# Nanobody design against a Comamonas DUF2442 protein

The target is a DUF2442 domain-containing protein from Comamonas, possibly just one domain of it.

Target sequence: MKVVARKVFPEVRLPAGETDVFDIRRTGASLEIVVKNLVDDTVTLHISFPHYEALLETDEGNHSAYWCSGQFKDGIVYEIAAGGLLSREQAMPGLLTSAAALPDVREWFIATCGCCVTVVSSTQPSYQLHTQR

Starting nanobody: QVQLVESGGGSVQPGGSLRLSCVVSGYTSSNYAVGWFRQVPGKGLEWVSGIKWSSGRTYYADSVKGRFTISQDNAKNTVYLQMNSLKPEDTAMYYCAASKYDSILPGAFAYWGKGTQVTVSS

The site combines the target's acidic E18, D59 and E60 with a helical surface around W67 and a strand-to-loop stretch, A111 to C113. Numbering is sequential along each chain rather than by an antibody scheme, and edited residues are always the binder's. All structures and binding changes are computed, with no experimental confirmation.

## 1. Y101R, S103P, L105F

In CDR3, Y101 rests on target E18 and L38, S103 meets target E60 and C113, and L105 touches target E60, W67, A111 and T112. Editing all three brings a large predicted loss. No reliable pose emerges, though proline may distort the loop.

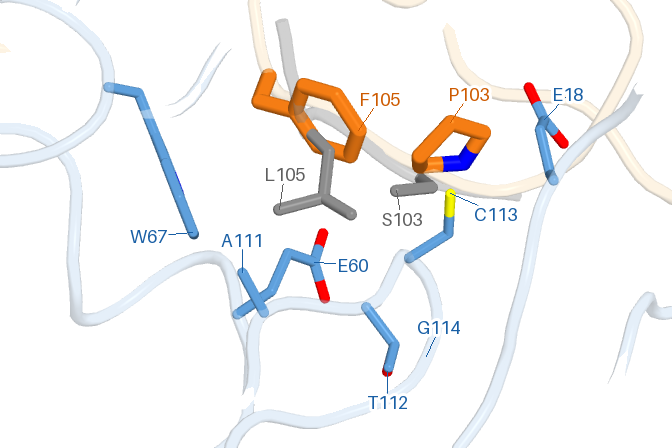
L105F and S103P near target E60, W67 and C113, with old side chains gray, new ones orange and target residues blue. These views use one predicted model apiece and draw its polar contacts as dashes; the description keeps to bonds found in a majority of the models.

## 2. Y101R, S103F, I104L

Y101 lies against target E18 and L38, while S103 and the I104 backbone hydrogen-bond to target E60. This design is a poorer predicted binder than the start.

R101 forms a salt bridge with target E18, L104 keeps the backbone bond, and F103 covers target L38, C113 and G114. Losing the serine's hydrogen bond, plus the salt bridges of binder R57 and K100, probably outweighs those additions.

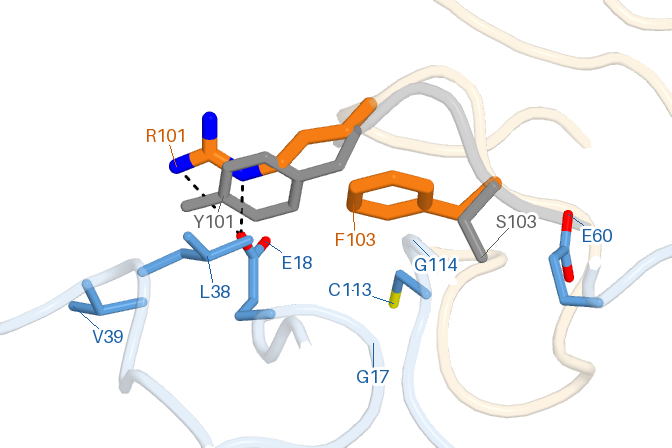
S103F and Y101R beside target E18, L38 and C113.

## 3. R57Y, Y101W, P106G

R57 pairs with target D59, Y101 touches target E18 and L38, and P106 leans on target W67. The predicted loss is large. The pose is uncertain, but removing a charge pair and loosening CDR3 could both contribute.

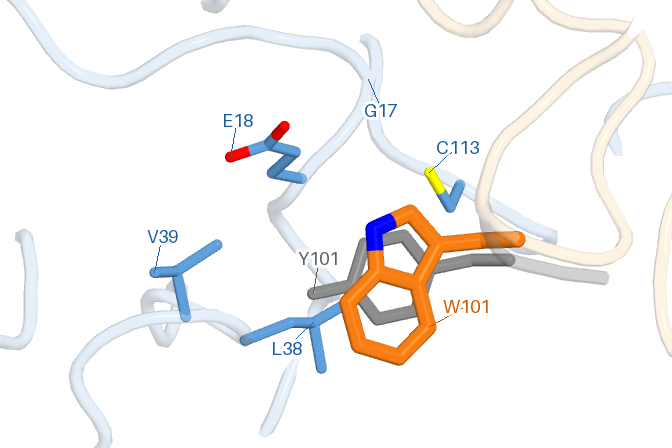
Y101W near target E18 and L38.

## 4. S55T, G107D

S55 in CDR2 has no stable contact, and G107 in CDR3 grazes target G17 and K73. The pair gives a predicted gain and becomes the incumbent.

T55 still has no steady partner. D107 lies against target A16 and K73 and hydrogen-bonds to the backbone of target D74. These contacts may outweigh repulsion between the two aspartates, although neither edit is tested alone.

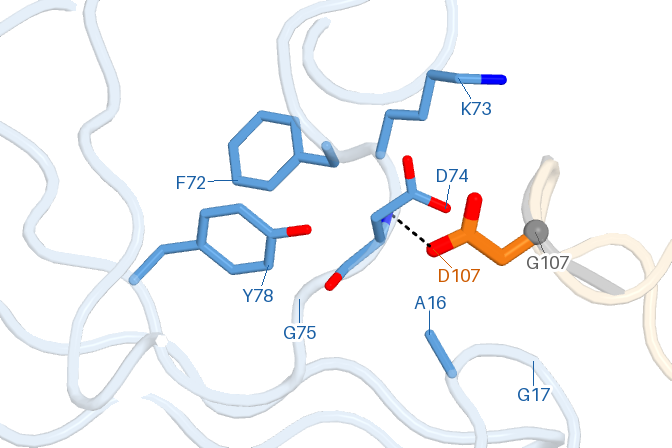
G107D beside target A16, K73 and D74.

## 5. Y101R, I104L, A110D

Y101 touches target E18, L38 and C113, I104 sits on target E60, and A110 has no lasting contact. The result is a better predicted binder, and all three edits carry forward.

R101 adds a salt bridge to target E18, L104 keeps its backbone bond while resting on target G61, and D110 approaches the like-charged target E18. Binder Y59 and the Y60 backbone gain hydrogen bonds to target D59 and S64 respectively, while binder R57 loses its salt bridge and A108 its packing. Design 2 shares two of these edits, which casts suspicion on S103F there, though the designs also differ elsewhere.

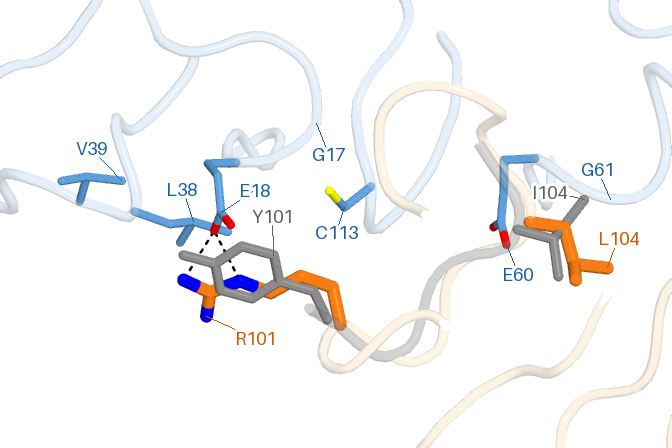
Y101R and I104L near target E18, L38, E60 and G61.

## 6. L105S, D107Y

L105 sits among target W67, A111, T112 and C113, and D107 bonds to the backbone of target D74. A large predicted loss follows.

S105 hydrogen-bonds to the backbone of target T112, and Y107 spreads over target A16, F72, K73 and A111, bonding to target Y78. These contacts apparently cannot replace leucine's nonpolar bulk and aspartate's hydrogen bond.

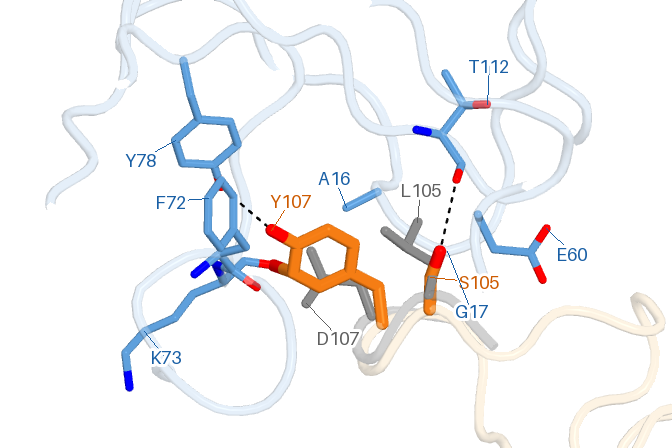
D107Y and L105S near target F72, K73, Y78 and T112.

## 7. Y59N, D107N, A108Y

Y59 in CDR2 bonds to target D59, D107 meets target A16, K73 and D74, and A108 skims target G17 and C113. This is a much poorer predicted binder. With no dependable pose, contacts cannot explain why.

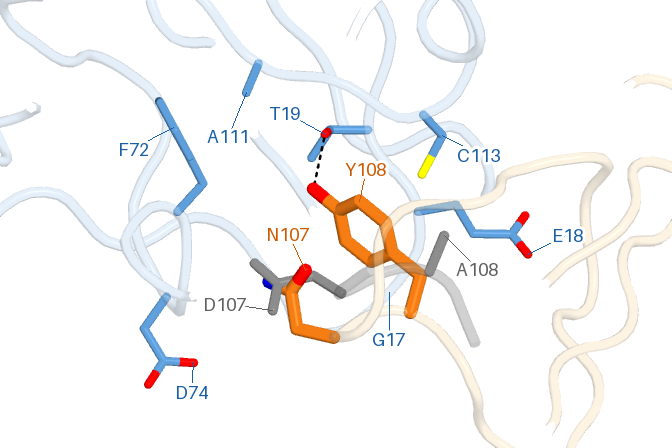
D107N and A108Y near target G17, D74 and C113.

## 8. D102S, L105M, D110N

D102 brushes target E60, L105 contacts target W67 and A111 to C113, and D110 lies near target E18. Together the edits yield a predicted gain, making this the incumbent.

M105 keeps leucine's partners, while S102 and N110 touch the target only lightly. Removing negative charges near target acids plausibly eases repulsion, and flexible methionine may fit more comfortably, but the effects cannot be separated.

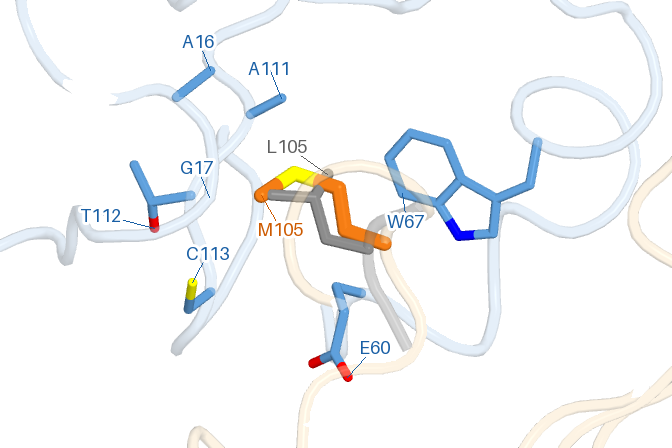
L105M among target W67, A111, T112 and C113.

## 9. Y59F, L104F, P106V

Y59 hydrogen-bonds to target D59, L104 rests on target G61, and P106 on target W67. The design is a far poorer predicted binder than the incumbent.

F59 shifts to target S64 and C68, F104 keeps only its backbone bond, and V106 stays on target W67. Binder R57 regains its salt bridge, but binder Y60 loses its bond. The missing tyrosine hydroxyl may have helped position CDR2.

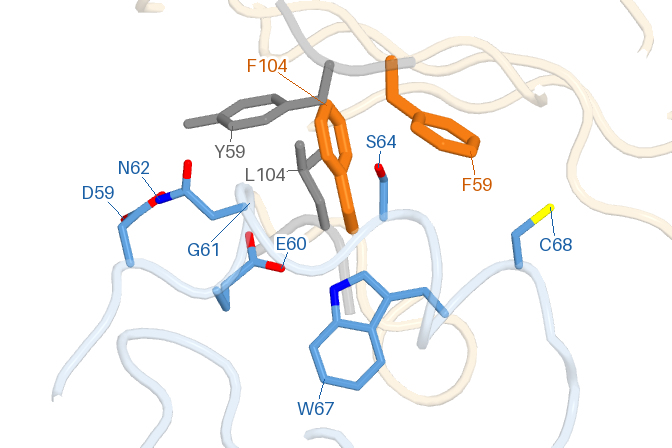
Y59F and L104F near target D59, E60, S64 and C68.

## 10. S103F, M105F, D107G

S103 and D107 bond to the backbones of target C113 and D74 respectively, and M105 lies beside target W67. Replacing them causes a large predicted loss.

F103 spreads from target G17 to A111, F105 reaches target F72 and Y78, and G107 makes a backbone bond with target K73. Meanwhile binder K52, R57 and Y59 lose polar links to target D59 or N62, suggesting that the added bulk displaces CDR2.

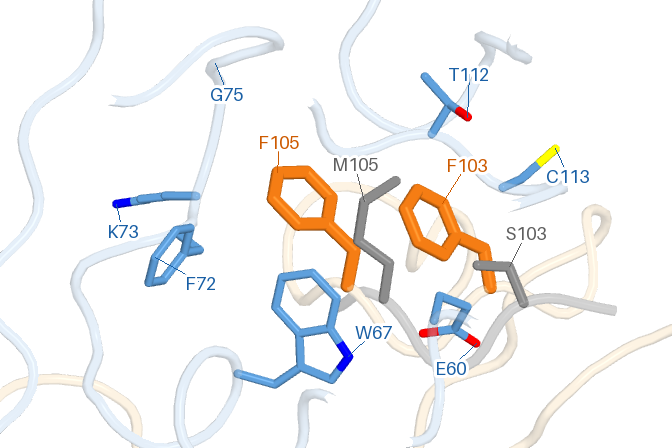
M105F and S103F near target E60, W67, F72 and C113.

## 11. L104Q, D107W

L104 meets target E60 and G61, and D107 meets target A16, K73 and D74. The outcome is a much poorer predicted binder, with no trustworthy pose. Tryptophan may be too large here, or glutamine too polar.

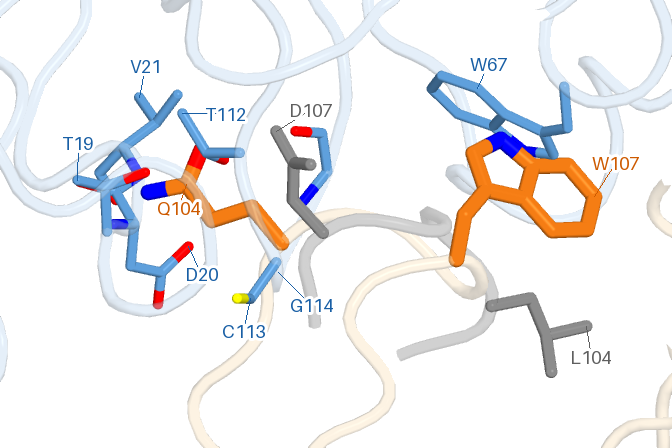
D107W and L104Q, overlaid on the incumbent's pose, near target W67, T112 and C113.

## 12. K52Q, Y59Q, D107Y

K52 in CDR2 forms salt bridges with target D59 and E60, Y59 bonds to target D59, and D107 to target D74. The edits produce a large predicted loss. Placement is unreliable, but glutamine supplies neither lysine's charge nor tyrosine's ring, which may matter.

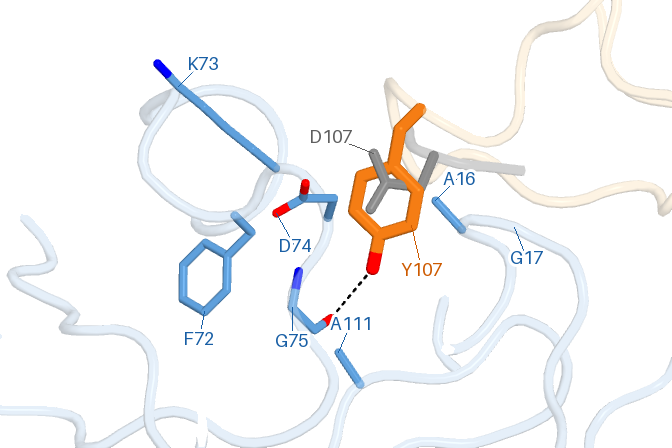
D107Y beside target A16, K73 and D74.

## 13. Y59R, S103N, A108G

Y59 covers target D59, G61 and N62, S103 bonds to target C113, and A108 grazes target G17 and C113. This design is a far poorer predicted binder. Arginine might seem suited to an acidic neighbour, but no clear pose is available to explain the result.

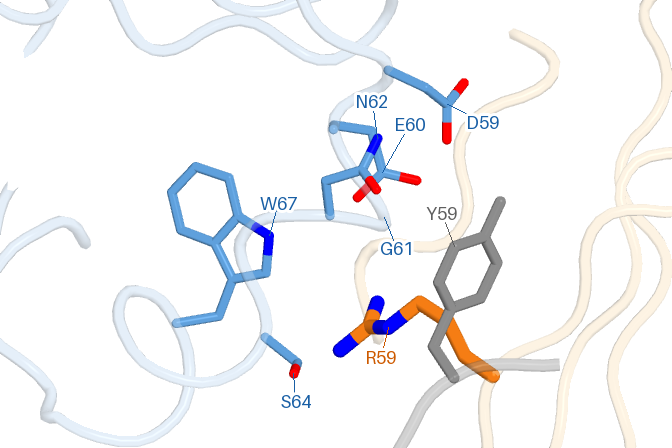
Y59R near target D59, G61 and N62.

## 14. K52N, R57N, K100N

K52 pairs with target D59 and E60, R57 hydrogen-bonds to target N62, and K100 pairs with target E18. Neutralizing all three gives a predicted loss. None of the asparagines holds a steady contact, probably because they lack the reach and positive charge this acidic surface favors.

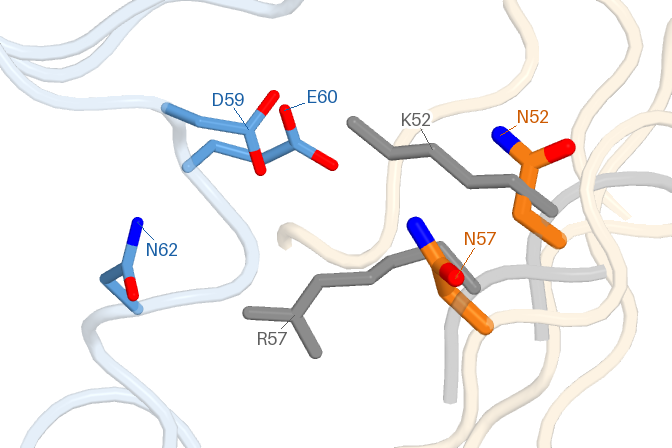
K52N and R57N near target D59, E60 and N62.

## 15. Y59L, S103L

Y59 hydrogen-bonds to target D59, and S103 to the backbone of target C113. The two leucines bring a large predicted loss and leave the pose unresolved. Neither side chain can hydrogen-bond, a plausible cause.

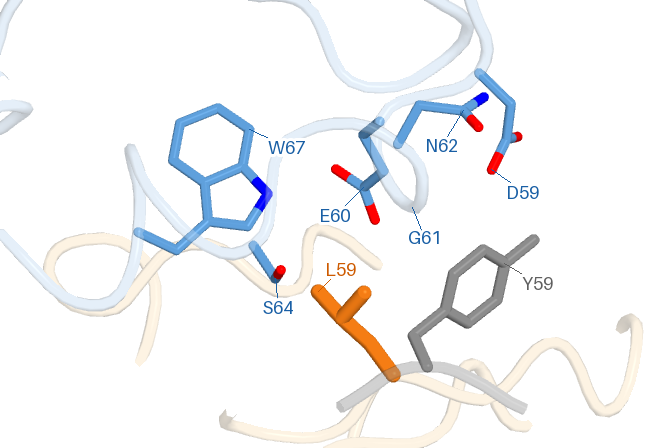
Y59L beside target D59, G61 and N62.

## 16. R57K, Y59H, D107S

R57, Y59 and D107 hydrogen-bond to target N62, D59 and D74 respectively. The edited design is a poorer predicted binder.

K57 has no steady partner, H59 bonds to the backbone of target G61 and touches target N62, and S107 retains only target A16. Histidine's polar ring may partly stand in for tyrosine, as other designs editing this position fare worse.

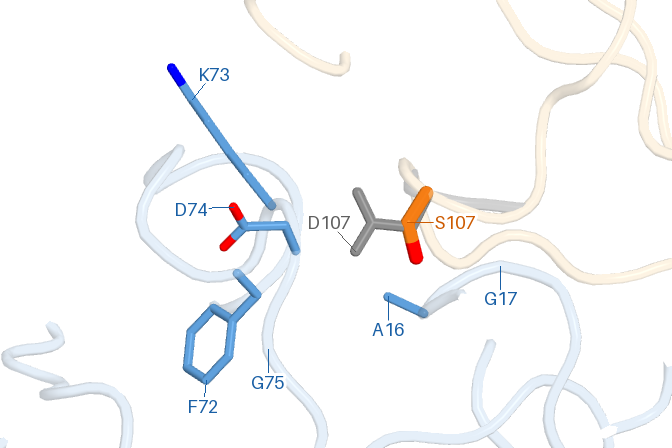
D107S near target A16, K73 and D74.

## 17. R101K, S103D, L104K

R101 pairs with target E18, S103 bonds to target C113, and L104 meets target E60 and G61. The predicted loss is large, and no credible pose results. Aspartate at 103 may be repelled by nearby target E60.

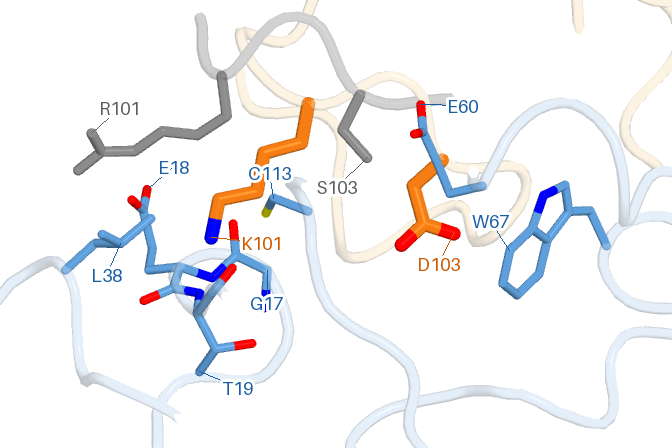
R101K and S103D, overlaid on the incumbent's pose, near target E18, E60 and C113.

## The best design

Design 8 is the best overall and a far better predicted binder than the start. It carries S55T, Y101R, D102S, I104L, L105M, G107D and A110N.

Final sequence: QVQLVESGGGSVQPGGSLRLSCVVSGYTSSNYAVGWFRQVPGKGLEWVSGIKWSTGRTYYADSVKGRFTISQDNAKNTVYLQMNSLKPEDTAMYYCAASKRSSLMPDAFNYWGKGTQVTVSS

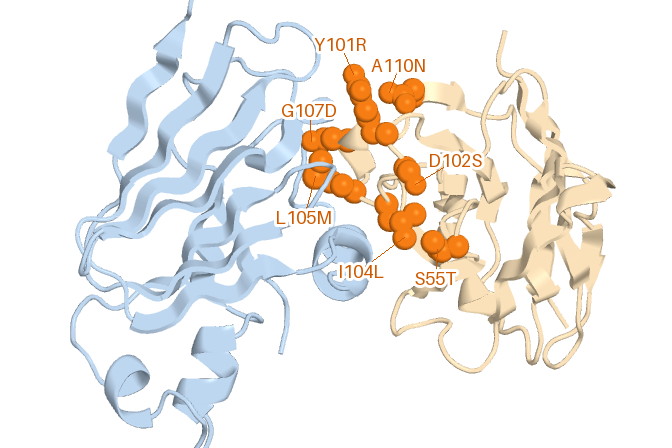
The final complex, with the target pale blue, the binder pale orange and side chains changed from the start as orange spheres.

## What this target wants

The predictions favor long, positive side chains facing the target's acids: binder K52 at target D59 and E60, and binder K100 and R101 at target E18. They also favor hydrogen bonds from binder Y59, S103 and D107 to target D59 and the backbones of target C113 and D74. Nonpolar contact centres on target W67, covered by the binder's framework W47 and CDR3 residues M105 and P106, while the binder's L104 backbone holds target E60.

Because edits come in groups, single-position preferences remain inferences. The predictions argue against replacing binder Y59, enlarging S103, putting serine or phenylalanine at 105, or stripping the positive charges. They favor neutral residues at binder positions 102 and 110, with aspartate kept at 107, where it has a backbone partner.